# Designing a minibinder against a bacterial protein tyrosine phosphatase

The target is a protein tyrosine phosphatase from Pseudomonadota, possibly a single domain of a larger protein.

Target sequence: MKLRILTVCTGNICRSPVAAALLRALRPDAVLASAGLAAEPGRSADPLTAEVALGLGIDLSGHRARRFSAAMGRETDLILAMAPRHCEDIVRIAPELTGRTFLLDHWCGAIGIPDPYGKPRACHESVVDAILRATESWAERL

The binder has 63 residues, arranged as two helices joined by a loop.

Starting design: MKTIEEELKERKEISDKAEKRFEATGNSLDNLTEENEEAYKLFIAFQEYLREKLLELLERKAE

Predicted complex (target, then binder):
């Protein structure tokens, strides 16, 4: 009986793929997937995010973006969203998921993880580091 | 003593049952009407209750 966790952001190319990969590394006994509320299906991870993640040993080269759906959420035990707006959108789309939807950084101040898309490398590094700390906080509790 | 994995699985089952009960009374999560508004509010309140209780469990686990 494996714990199933879904990480969610907007595009599923920067934040949620990194979160899923990091949490999978910390909890190899769980099933991790990711999705985006406005994802274009099939897109690869953002190249700059992927480069930064590789520095932590996370290989995103096989990642392909998926569009979030209520069905995906129903199949999971826990949904971890990158920002408060994502939580709001998930609840609006699929109110039945309210009880399993939380911020990834809930234990780290709950301010949300900023979108690094289109930003300089330093922003991607800061975002990936924030995701690492947030996934560690969940791994300690799970 | 239940593991966190068991707690999360059980809570998903409880939530799934609540959704089925909401639908079995002729209500729909896809369409809000005046007829189902009160039932919908109760369903959402229950979802928020489940969320709050999980957070309480997880706070204790991290001590």

The site on the target includes the N-terminal residues, a charged stretch around R74, D77, E96 and R100, and a largely hydrophobic area around F102, W107 and W138. Every structure and binding effect here is a model prediction, not an experimental finding. Each round makes one edit to the best design so far and compares the two.

## Round 1: I4Q

Would I4Q strengthen the binder's grip on the target? No, it is predicted to weaken it, and the starting design stays.

Binder I4, early in the first helix, rests against the target's C-terminal L142. With glutamine there, the model cannot place the binder reliably. A polar amide is probably a poor partner for that leucine.

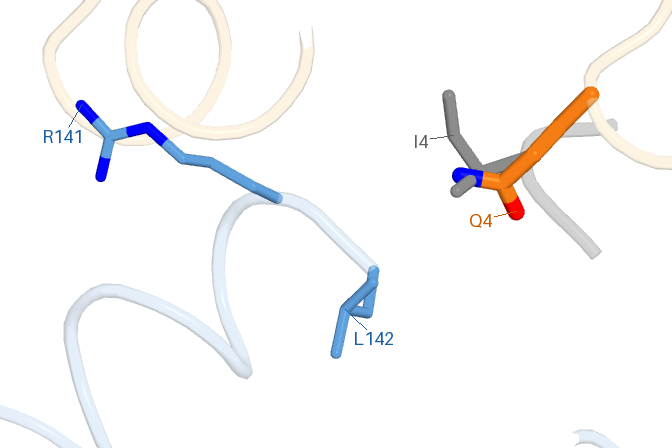
I4Q overlaid on the earlier design's pose near target R141 and L142, with the old side chain gray, the new one orange and target residues blue. Here and below, any dashes link polar atoms that lie close in one sampled model; only those that persist from model to model count as bonds in the text.

## Round 2: R51Y

Does the R51Y variant outperform the best design so far? No, it is predicted to bind less well and is set aside.

Binder R51, in the second helix, lies against target G99 and F102 and hydrogen-bonds to the backbone of T101. The tyrosine variant has no dependable pose. A rigid ring presumably cannot reproduce arginine's flexible reach and hydrogen bonding.

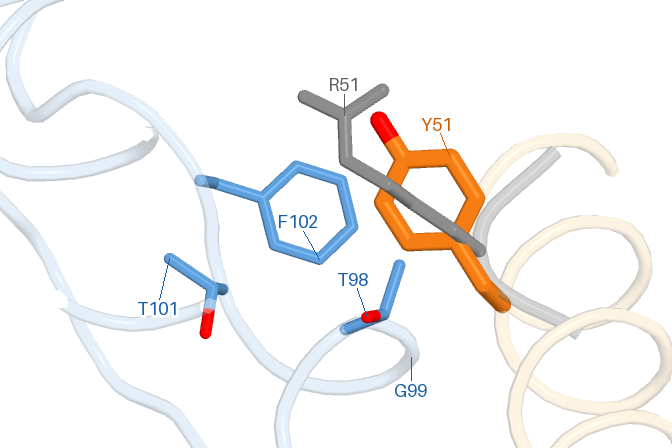
R51Y beside target T98, G99, T101 and F102.

## Round 3: S15P

Is S15P bad news for binding? Yes, the prediction worsens, and serine stays.

Binder S15 only grazes target E96 and R100, yet the proline variant's placement is uncertain. Proline lacks the backbone NH that a helix relies on, so it likely distorts the first helix.

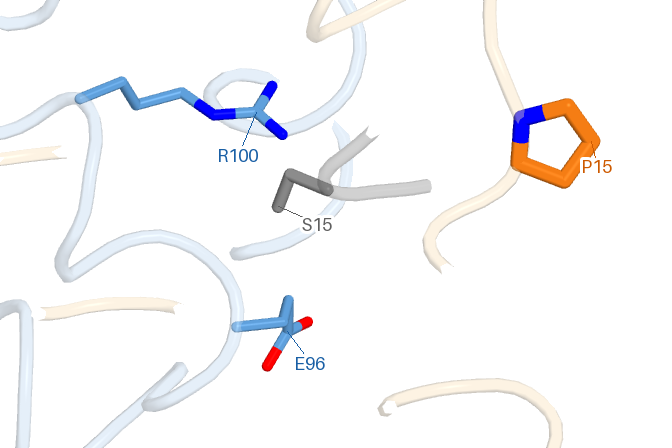
S15P overlaid on the earlier design's pose near target E96 and R100.

## Round 4: L58A

Would L58A tighten the binder's hold? No, it is expected to loosen it, so the edit is dropped.

Binder L58, late in the second helix, nestles against target W107, W138 and R141. With alanine, no trustworthy pose emerges. A lone methyl group probably leaves this hydrophobic pocket underfilled.

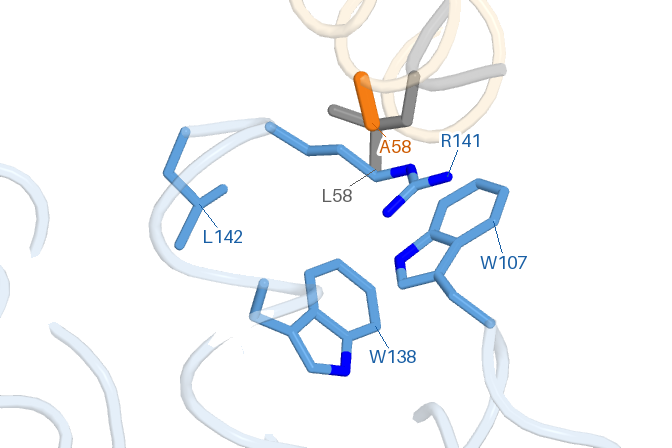
L58A among target W107, W138, R141 and L142.

## Round 5: L58F

Does the L58F variant bind better than the best design so far? Yes, it outperforms in the prediction and is carried forward.

Phenylalanine keeps the leucine's contacts with target W107, W138 and R141 and also reaches F102. Together with the alanine result, this suggests that the pocket rewards hydrophobic bulk, with an aromatic ring well suited to its aromatic lining.

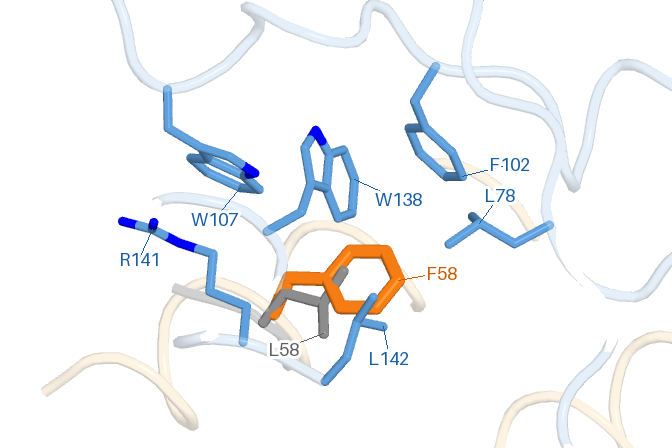
L58F among target L78, F102, W107, W138, R141 and L142.

## Round 6: D30Y

Is D30Y bad news for the binder's grip? No, it is good news for predicted binding, and it joins L58F.

Binder D30, in the loop, has no consistent partner on the target. Tyrosine hydrogen-bonds to target R74 and E96. Elsewhere, binder K12 now leans on target R100, and binder F58 reaches target L78 and L142. The gain may come from these contacts, or from removing a negative charge near target E96.

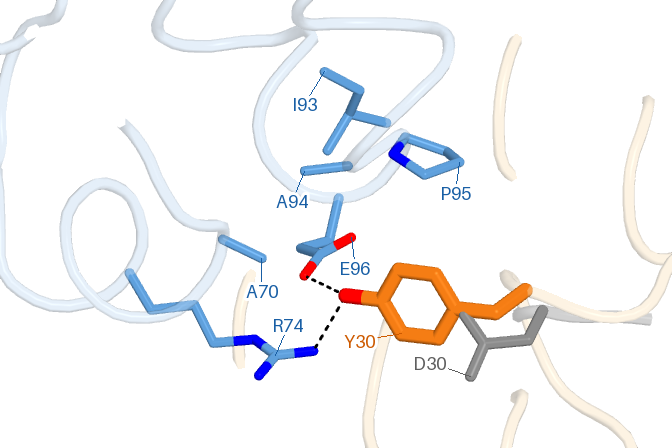
D30Y near target R74, I93, P95 and E96.

## Round 7: A62G

Would A62G strengthen binding? No, predicted binding stays roughly where it was, and alanine is retained.

Binder A62, at the end of the second helix, touches target R141, whereas glycine only brushes E140 and R141. This peripheral contact seems to contribute little.

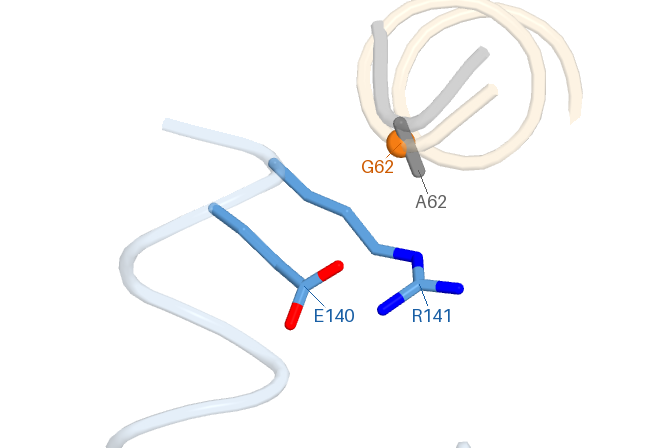
A62G beside target E140 and R141.

## Round 8: E5K

Does the E5K variant outdo the best design so far? No, it underperforms in computed binding and is left behind.

Binder E5, in the first helix, lies against target L3 and forms a salt bridge with target R27, though it is also near the like-charged D29. Lysine keeps the L3 contact but loses the bridge. Pairing with R27 apparently matters more than relieving repulsion from D29.

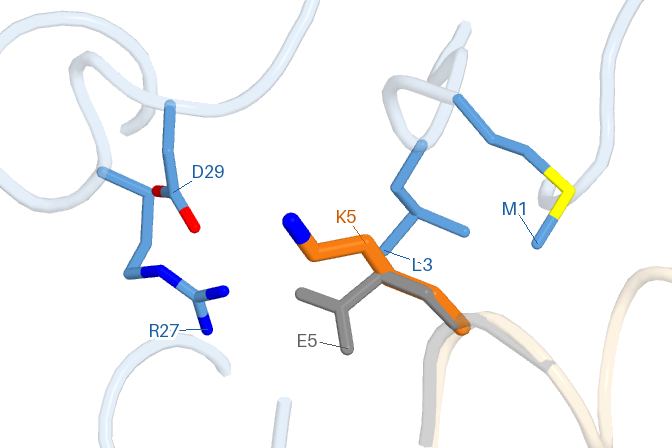
E5K near target M1, L3, R27 and D29.

## Round 9: Q47D

Does Q47D spell trouble for binding? Yes, the predicted loss is large, and glutamine stays.

Binder Q47, in the second helix, sits against target T98 and hydrogen-bonds to the backbone of G99. The aspartate variant cannot be positioned with confidence. Aspartate is shorter, cannot donate a hydrogen bond as an amide does, and brings a negative charge toward target E96. Any of these could contribute.

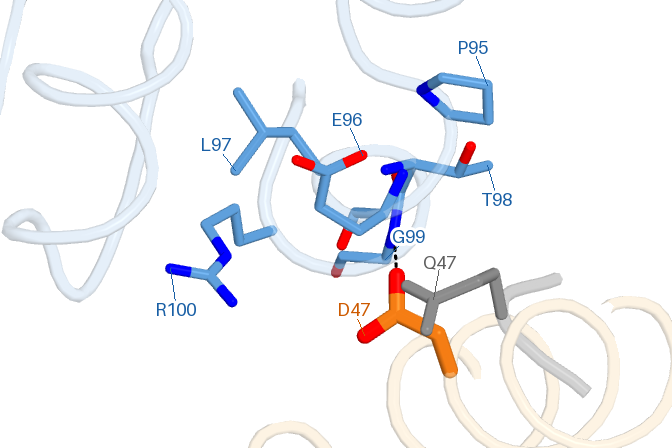
Q47D beside target E96, T98, G99 and R100.

## Round 10: E19T

Would E19T firm up the binder's grip? Yes, it is predicted to strengthen binding, and the design keeps it.

Binder E19, in the first helix, forms a salt bridge with target R74 but presses against the like-charged E96. Threonine still touches E96, without the charge, and binder E23 takes over the bridge to R74. Relieving repulsion while preserving that pairing plausibly explains the gain, although binder F58 loses touch with target L142.

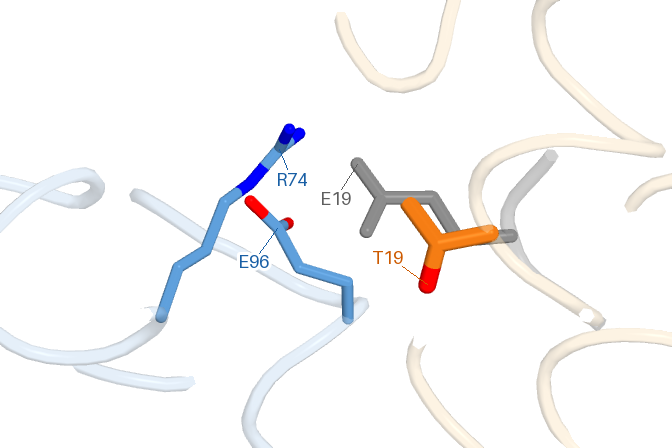
E19T beside target R74 and E96.

## Round 11: R51M

Does the R51M variant outperform the best design so far? No, it is expected to bind more weakly, so arginine remains.

Methionine preserves the contacts with target G99 and F102 but loses the hydrogen bond to the T101 backbone. Since tyrosine also fares worse, this position seems to need both a long, flexible chain and a hydrogen-bond donor at its tip.

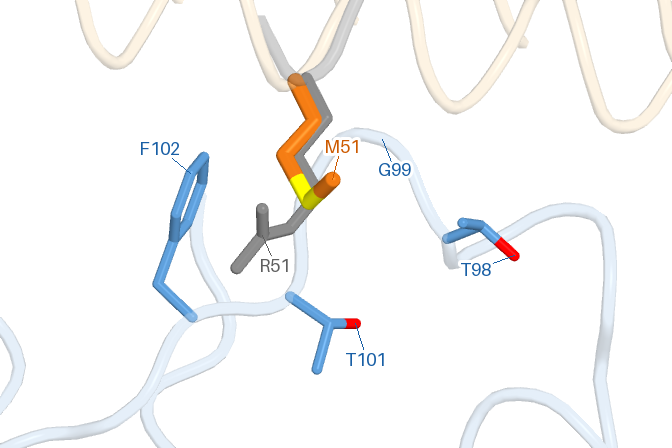
R51M beside target T98, G99, T101 and F102.

## Round 12: D16E

Is D16E bad news for binding? Yes, modelled binding falls, and the edit is not kept.

Binder D16, in the first helix, forms a salt bridge with target R100. Glutamate has the same charge but only skims R74 and R100. Nearby contacts shift too: binder K12 gains a bridge to target D77, while binder E23 loses its bridge to target R74. The extra methylene seems to misplace the charge and unsettle its neighbours.

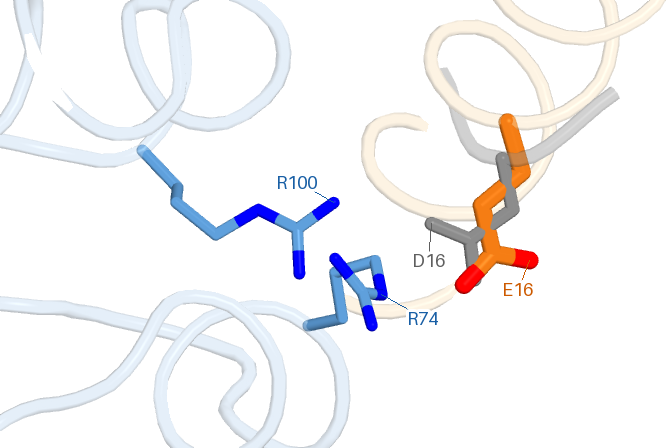
D16E near target R74 and R100.

## Round 13: L50P

Would L50P improve the binder's hold? No, it is predicted to weaken it greatly, and leucine stays.

Binder L50 makes only glancing contact with target G99, and proline makes no lasting contact. Binder Q47 loses its hydrogen bond to the target's G99 backbone and binder F58 loses target L78, though new contacts form with target L142. Proline probably bends the second helix and displaces its interface residues.

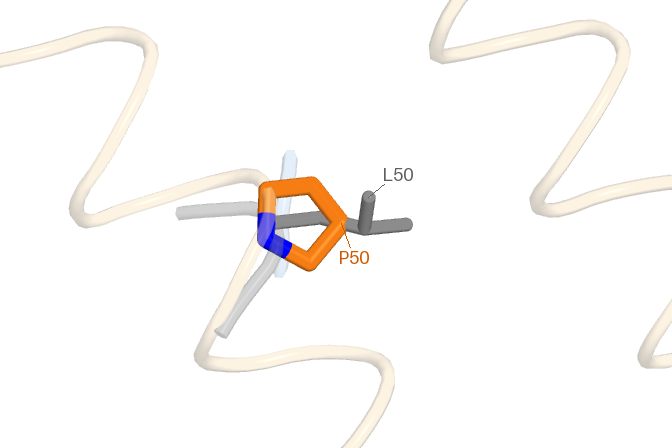
L50P, with no target residue close enough to be drawn.

## Round 14: F43R

Does the F43R variant beat the best design so far? No, its predicted binding is far worse, and it is discarded.

Binder F43, in the second helix, lies against target E96. Arginine might seem a natural partner for that glutamate, but the model finds no reliable arrangement. The ring probably supplies packing, perhaps within the binder too, that a flexible charged chain cannot replace.

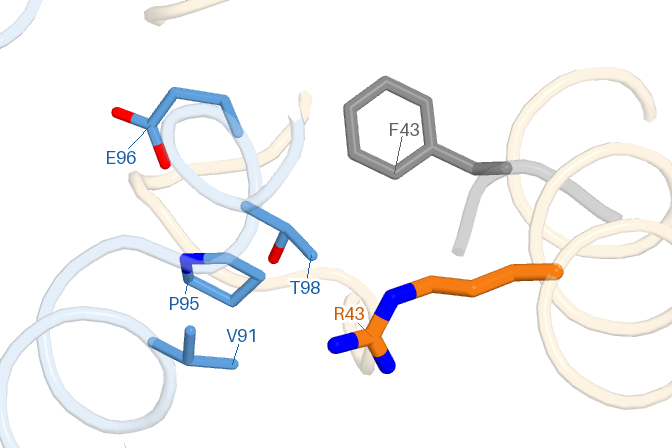
F43R overlaid on the earlier design's pose near target V91, P95, E96 and T98.

## Round 15: Y30H

Is Y30H bad news for the grip? No, it is neither good nor bad in the prediction, and tyrosine stays.

In the best design so far, binder Y30 now only grazes target A70, R74, I93 and E96. Histidine instead hydrogen-bonds to the backbone of I93. The similar outcomes suggest that a polar ring in place of aspartate matters more than any particular hydrogen bond.

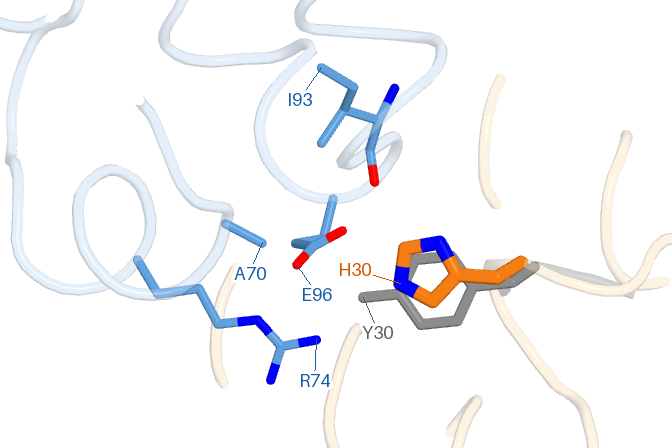
Y30H near target A70, R74, I93 and E96.

## Round 16: L8I

Would L8I strengthen the binder's grip? Yes, it is predicted to, and the edit is kept.

Binder L8, in the first helix, touches target L3, while isoleucine reaches both L3 and L78. Binder F58 also regains target L142, and binder K61 hydrogen-bonds to that residue's backbone. Isoleucine's different branching seems to fit this hydrophobic patch more closely.

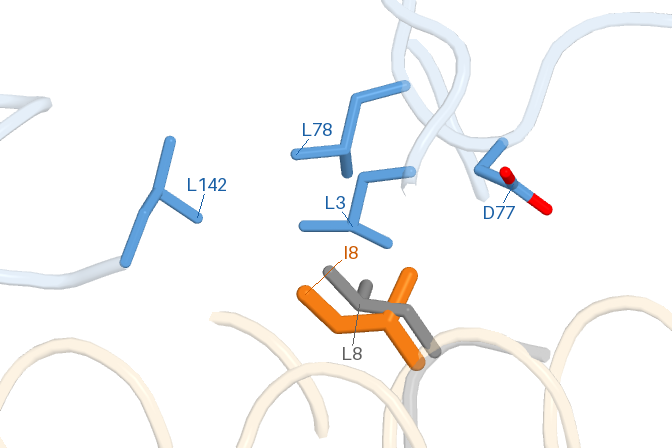
L8I among target L3, D77, L78 and L142.

## The best design overall

The best design combines L8I, E19T, D30Y and L58F. It is predicted to bind far better than the starting design, and its interface is modelled with confidence.

Final design: MKTIEEEIKERKEISDKATKRFEATGNSLYNLTEENEEAYKLFIAFQEYLREKLLELFERKAE

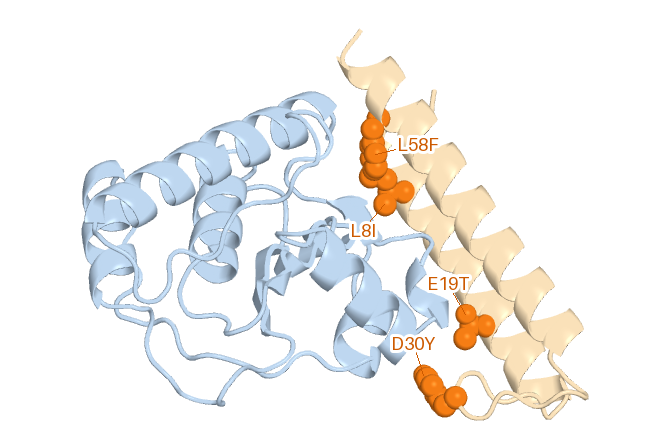
The whole final complex, with the target pale blue, the binder pale orange and the side chains that differ from the start as orange spheres.

## What this target wants from a binder

The predictions favor a well-filled hydrophobic area. Binder position 58 does best with phenylalanine, which reaches target L78, F102, W107, W138, R141 and L142. Isoleucines at binder positions 4 and 8 cover target L142, L3 and L78.

Along the second helix, they favor the ring of F43 against target E96, and the side chains of Q47 and R51 hydrogen-bonding to the target backbone at G99 and T101.

They also favor precisely placed acids: binder E5 with target R27, binder D16 with target R100, and binder E23 with target R74. Near target E96, threonine is preferred at binder position 19, and tyrosine or histidine at 30. Binder position 62 tolerates glycine.

The predictions argue against acids at binder positions 19, 30 and 47, a positive charge at 5 or 43, and a longer acid at 16. They likewise disfavor a polar side chain at 4, a small one at 58, and proline within either helix, even where the replaced residue hardly meets the target.